# Mutating a minibinder against a DUF4145 domain-containing protein

The target is a DUF4145 domain-containing protein from Lactobacillaceae.

Target sequence: MKIGNNYKLWQYTKDIYGGPYTCGYCGNTVTSTIGMALNHHNGSGYVKNDAPYGVFICPTCQLPTAIFPDSEGEVKQVPGAMFGNPVSNAPVDVTEIYDEAREAYSANAFTGVILLGRILLSHVAVSFGAKQGDTFQNHISYLKEHNYITANSTGWVDQIRKYGNQANHKLTINTREEAEKIIKFCEMVLKTNYEYPAIADA

Starting binder sequence: MHFNINAPKGSEEYKEALYEMYDETYREIKDLDDEVNEIESKPKGERTEEEEEERAEKMDRIIELIALFVILAVELIKLN

All structures and outcomes here are computed predictions, not measurements.

Round 1. Tighter or looser binding after mutating binder arginine 27 to histidine? Arg27, on the first helix, has no lasting contact with the target. Prediction: neither, really. His27 rests against target Tyr12, but binder Asp23 loses its hydrogen bond to target Gln11, so the changes may cancel. The starting design remains the incumbent, the design to beat.

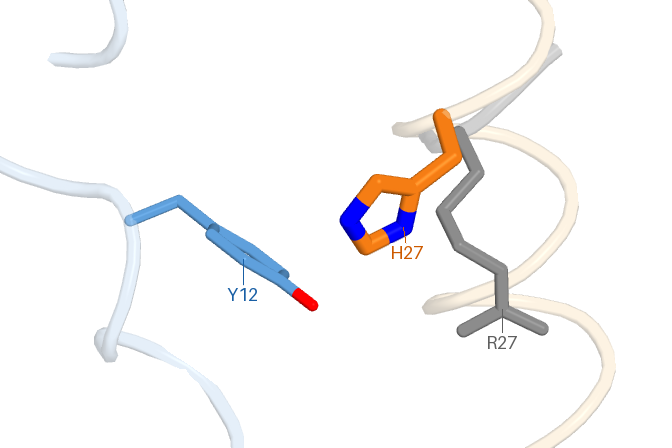
Binder arginine 27 (gray) to histidine (orange), with target Tyr12 (blue). Dashes in these pictures mark polar contacts in a single prediction; the text follows the consensus of the predictions, so the two can differ.

Round 2. Does isoleucine 66 to leucine impair binding? Ile66, on the binder's second helix, lies against target Leu38 and Phe68. Prediction: no, it improves binding. Leu66 keeps both partners and adds target Ala66, while binder Asp33 engages target Leu38 and Asn39, though contacts with target Asp70 and Ser71 lapse. Branching farther from the backbone probably suits this hydrophobic patch. Leu66 is carried forward.

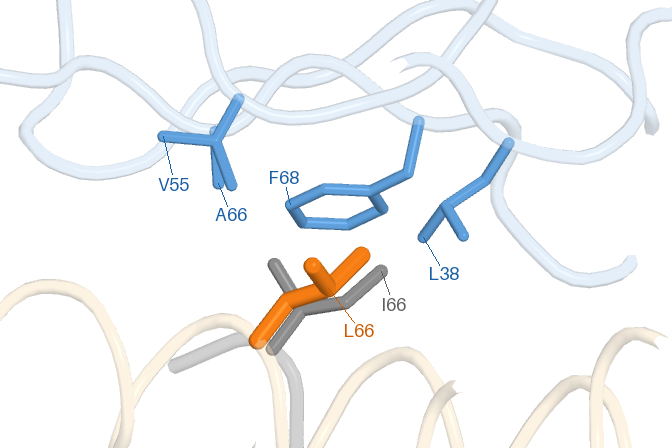
Isoleucine 66 to leucine, with target Leu38, Val55, Ala66 and Phe68.

Round 3. Were the binder to carry aspartate 23 to glutamate, how would it fare? Asp23 now only grazes target Gln11 and Tyr12. Prediction: likely on par with the incumbent. The longer glutamate hydrogen-bonds to both, but such bonds may gain little over bonds to water. Asp23 stays.

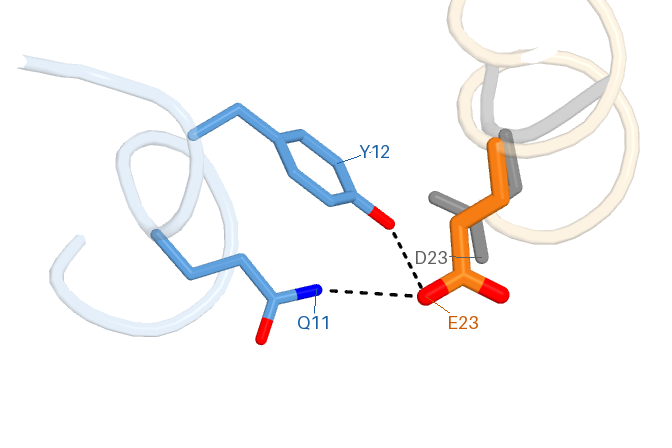
Aspartate 23 to glutamate, with target Gln11 and Tyr12.

Round 4. Do tyrosine 19 to alanine, isoleucine 63 to lysine and leucine 76 to valine together raise affinity? Binder Tyr19 hydrogen-bonds to target Asn6 and covers target Lys8 and Leu9; Ile63 touches target Phe68, and Leu76 target Leu9. Prediction: no, affinity is about unchanged. All three replacements make little or no contact. New contacts from binder Met59 and Asp60 to target Ser71, and from Ile62 to target Phe68, may compensate. None of the mutations is kept.

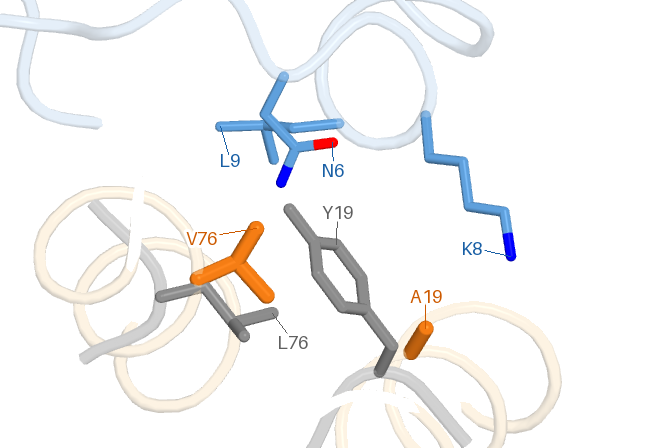
Tyrosine 19 to alanine and leucine 76 to valine, with target Asn6, Lys8 and Leu9.

Round 5. What do glutamate 40 to serine, aspartate 60 to glutamine and valine 70 to tyrosine do to binding? Binder Glu40 and Asp60 brush target His41 and Ser71, respectively, and Val70 sits on target Pro64 and Ala66. Prediction: they weaken binding. Ser40 and Gln60 have no stable partners. Tyr70 spreads across more of the target and hydrogen-bonds to its Tyr25, but binder Leu66 comes away from target Leu38 and Phe68. The ring may be too bulky, although its effect is not isolated. The incumbent stands.

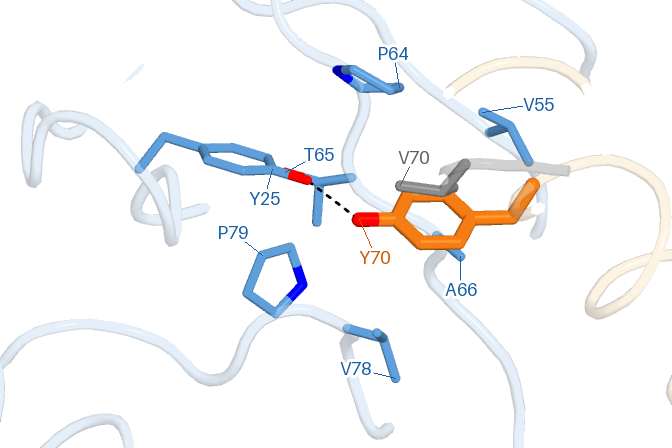
Valine 70 to tyrosine, with target Tyr25, Pro64, Thr65, Ala66, Val78 and Pro79.

Round 6. Tighter or looser after valine 70 to glutamate? Binder Val70 still touches target Pro64 and Ala66. Prediction: looser. Glu70 hydrogen-bonds to target Tyr25 and keeps Pro64 but loses Ala66. The bond probably fails to repay the cost of placing a charge among nonpolar groups. Val70 stays.

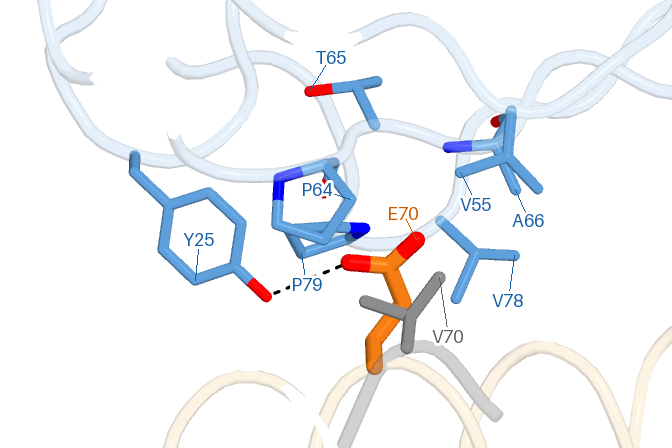
Valine 70 to glutamate, with target Tyr25, Val55, Pro64 and Ala66.

Round 7. Does alanine 73 to glycine impair binding? Binder Ala73 lightly touches target Leu9 and Pro64. Prediction: yes, binding is impaired. Gly73 retains only the faint Leu9 contact, and binder Tyr19 loses its bond to target Asn6. Removing the methyl group may leave a gap and loosen the helix. Glycine is dropped.

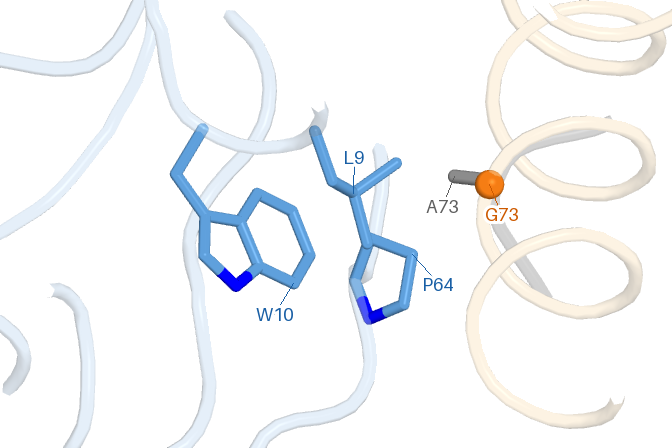
Alanine 73 to glycine, with target Leu9, Trp10 and Pro64.

Round 8. How would the binder fare with arginine 27 to lysine? Arg27 has no regular partner on the target. Prediction: likely level with the incumbent. Lys27 keeps the positive charge and only skims target Tyr12, which suggests, as histidine does, a peripheral position. Arg27 stays.

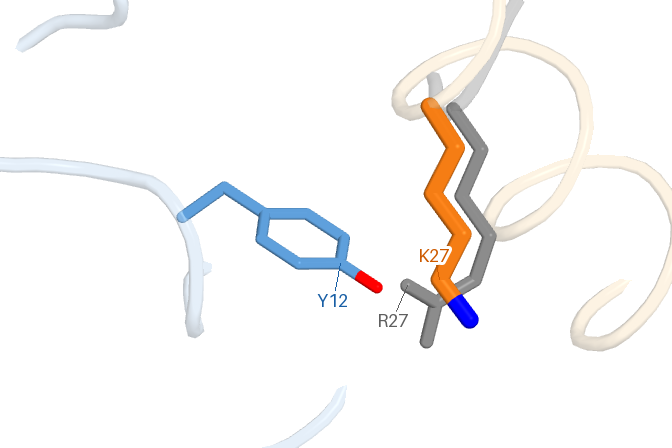
Arginine 27 to lysine, with target Tyr12.

Round 9. Is tyrosine 26 to methionine a gain-of-affinity mutation? Binder Tyr26 lies against target Tyr12. Prediction: no, it reduces affinity. Met26 keeps that partner and adds target Met36, so the contacts alone do not explain the loss. A rigid ring may suit Tyr12 better than a flexible chain does. Tyr26 stays.

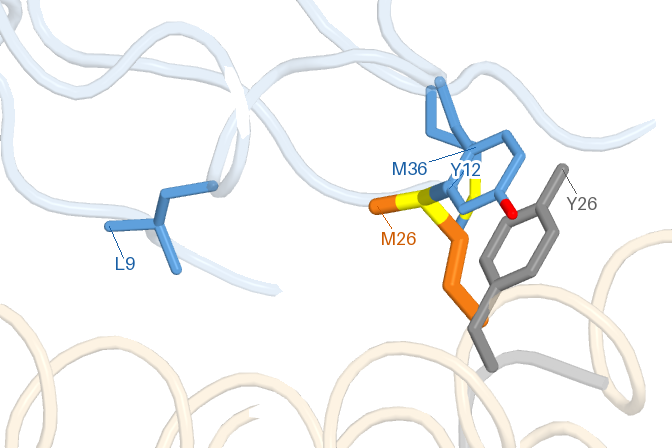
Tyrosine 26 to methionine, with target Leu9, Tyr12 and Met36.

Round 10. What does methionine 59 to leucine do to binding? Met59, on the binder's second helix, touches target Pro69. Prediction: it strengthens binding. Leu59 instead meets target Phe68, Asp70 and Ser71, while binder Asp60 hydrogen-bonds to Ser71 and binder Ile62 reaches Phe68. The compact leucine seems to seat the helix better where this target strand turns into a loop. Leu59 joins Leu66 in the incumbent.

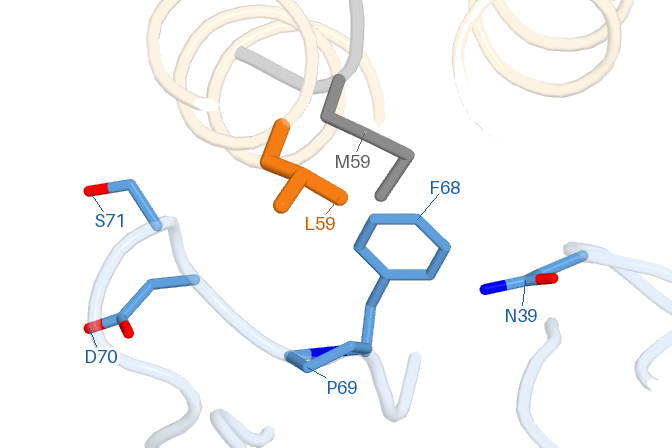
Methionine 59 to leucine, with target Phe68, Pro69, Asp70 and Ser71.

Round 11. Tighter or looser after isoleucine 62 to proline? Binder Ile62 leans on target Phe68. Prediction: far looser. Pro62 makes no lasting contact. Proline also lacks the backbone hydrogen needed for helical bonding, so it probably strains the second helix. Ile62 stays.

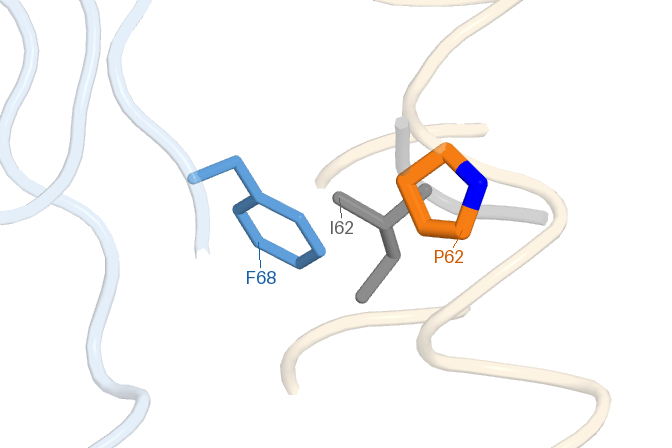
Isoleucine 62 to proline, with target Phe68.

Round 12. Do aspartate 33 to serine, aspartate 34 to proline and leucine 66 to isoleucine impair binding? Binder Asp33 touches target Leu38 and bonds to the backbone of target Asn39; Asp34 has no stable partner; Leu66 covers target Leu38, Ala66 and Phe68. Prediction: yes, severely. The binder cannot be placed reliably, so its new contacts are unknown. Proline within the first helix is a plausible cause, but the set also removes the Asp33 side chain and reverses round 2. All are discarded.

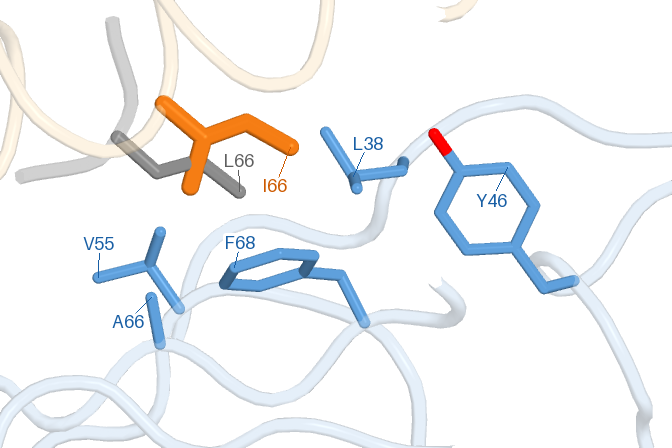
Leucine 66 to isoleucine, with target Leu38, Tyr46, Val55, Ala66 and Phe68.

Round 13. Were the binder to carry glutamate 57 to alanine, how would it fare? Glu57, on the second helix, makes no sustained target contact. Prediction: likely on par with the incumbent. Ala57 makes none either, and both residues suit a helix, which probably explains the tie. Glu57 stays.

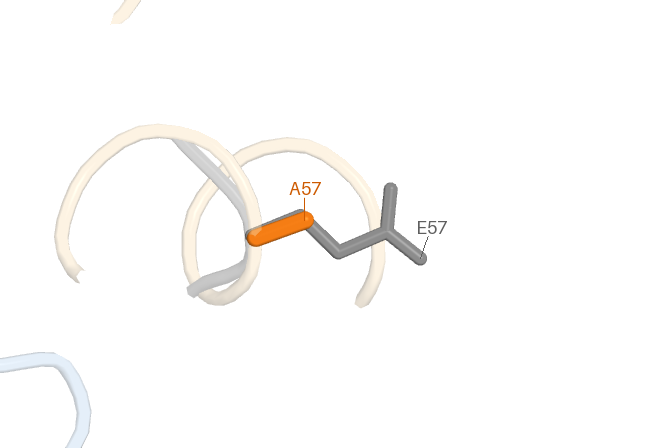
Glutamate 57 to alanine, with no target residue near enough to draw.

Round 14. Do asparagine 37 to leucine, isoleucine 63 to leucine and alanine 73 to valine together raise affinity? Binder Asn37 grazes target Asn39, His40 and His41; Ile63 touches target Phe68, Asp70 and Lys76; Ala73 brushes target Leu9 and Pro64. Prediction: yes, affinity improves. Leu37 settles against target Asn39, Leu63 keeps the same partners, and Val73 presses on target Trp10 and Pro64. Binder Lys30 and Asp33 gain hydrogen bonds to target Ala37 and Asn39, respectively. Fuller packing may be responsible, though no single mutation can be credited. All three enter the incumbent.

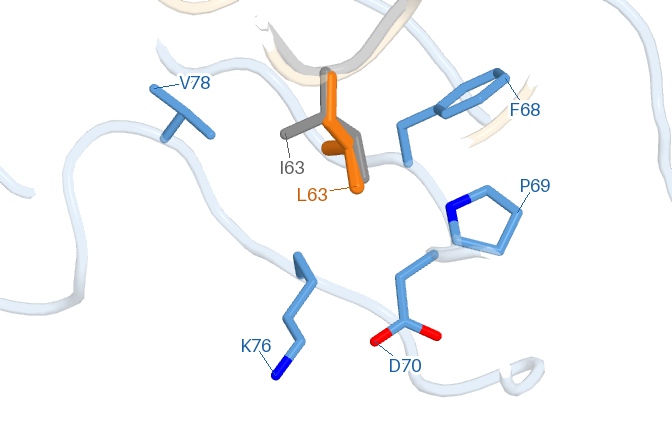
Isoleucine 63 to leucine, with target Phe68, Pro69, Asp70, Lys76 and Val78.

Round 15. What does leucine 59 to glutamate do to binding? Binder Leu59 rests on target Phe68, Asp70 and Ser71. Prediction: it weakens binding. Glu59 gains a hydrogen bond to target His40 but loses Asp70. A negative charge probably sits poorly near that acidic residue and the Phe68 ring. Leu59 stays.

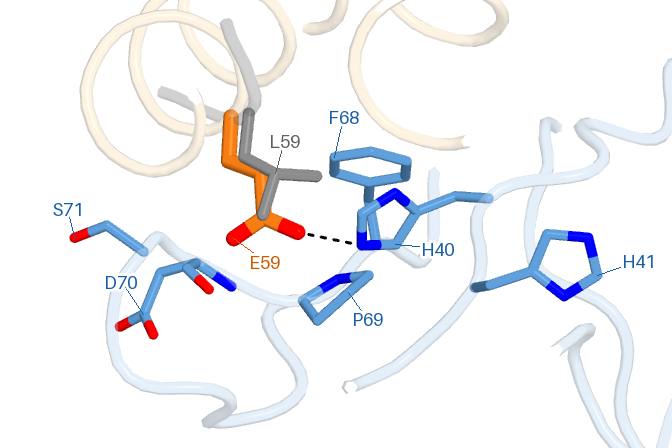
Leucine 59 to glutamate, with target His40, Phe68, Asp70 and Ser71.

Round 16. Tighter or looser after aspartate 23 to glutamate in the present incumbent? Binder Asp23 now hydrogen-bonds to target Tyr12. Prediction: neither, really. Glu23 again bonds to target Gln11 and Tyr12 and lies against the ring. Its extra flexibility may offset its extra reach. Asp23 stays.

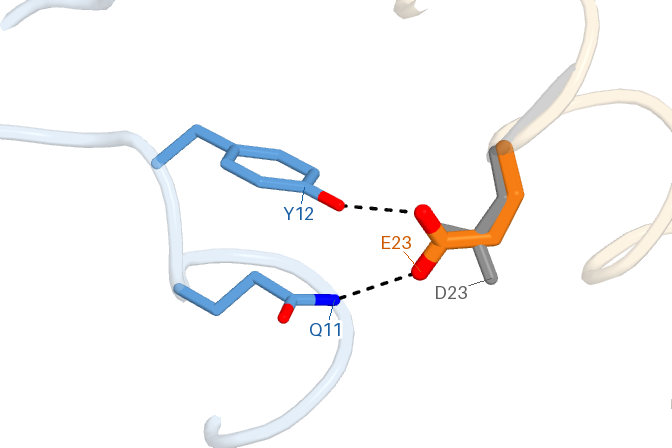
Aspartate 23 to glutamate, with target Gln11 and Tyr12.

Round 17. Do tyrosine 22 to isoleucine, aspartate 33 to glutamine and leucine 66 to tryptophan impair binding? Binder Tyr22 touches target Leu9 and Tyr12 and bonds to the Leu9 backbone; Asp33 bonds to target Asn39 and His41; Leu66 covers target Leu38, Ala66 and Phe68. Prediction: yes, greatly. The binder shifts on the target, Ile22 and Gln33 find no lasting partners, and Trp66 meets target Val55 and Phe68. The large ring may displace the binder just as two anchors are removed, but the effects cannot be separated. The incumbent stands.

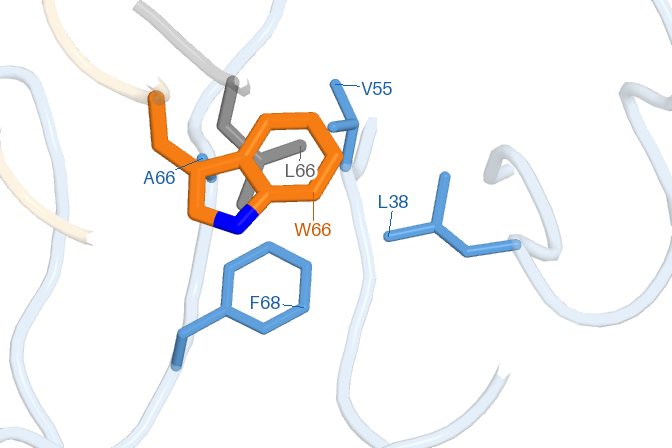
Leucine 66 to tryptophan, with target Leu38, Val55, Ala66 and Phe68.

The best design is the incumbent from round 14, with leucine at positions 37, 59, 63 and 66 and valine at 73. It is predicted to bind far better than the start, and its interface is modelled with confidence.

Final binder sequence: MHFNINAPKGSEEYKEALYEMYDETYREIKDLDDEVLEIESKPKGERTEEEEEERAEKLDRILELLALFVILVVELIKLN

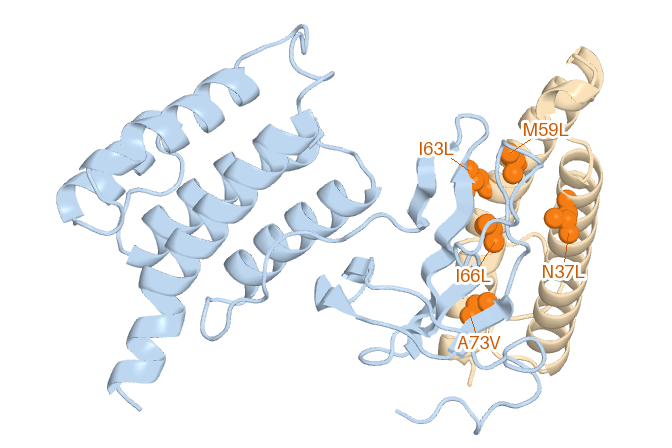
The final complex, with the target pale blue, the binder pale orange and the side chains that differ from the start as orange spheres.

The predictions favor a second helix that lays medium-sized hydrophobic side chains along the target's strands. Binder Leu59, Ile62, Leu63 and Leu66 gather around target Phe68, with single mutations supporting leucine at 59 and 66. Binder Val70, Val73 and Val74 surround target Pro64, and the untested Phe69 covers target Met36 and Val55.

On the first helix, they favor an aromatic ring at 26 against target Tyr12. Binder Tyr22 and Asp33 hydrogen-bond to the target's loops and look worth keeping, although they are varied only in combinations. Positions 23, 27 and 57 tolerate the replacements tried.

The predictions argue against proline within the helices, glycine at 73, negative charge at 59 or 70 and, less certainly, large rings at 66 or 70. On this target, an added hydrogen bond is not expected to make up for losing a well-fitted hydrophobic side chain.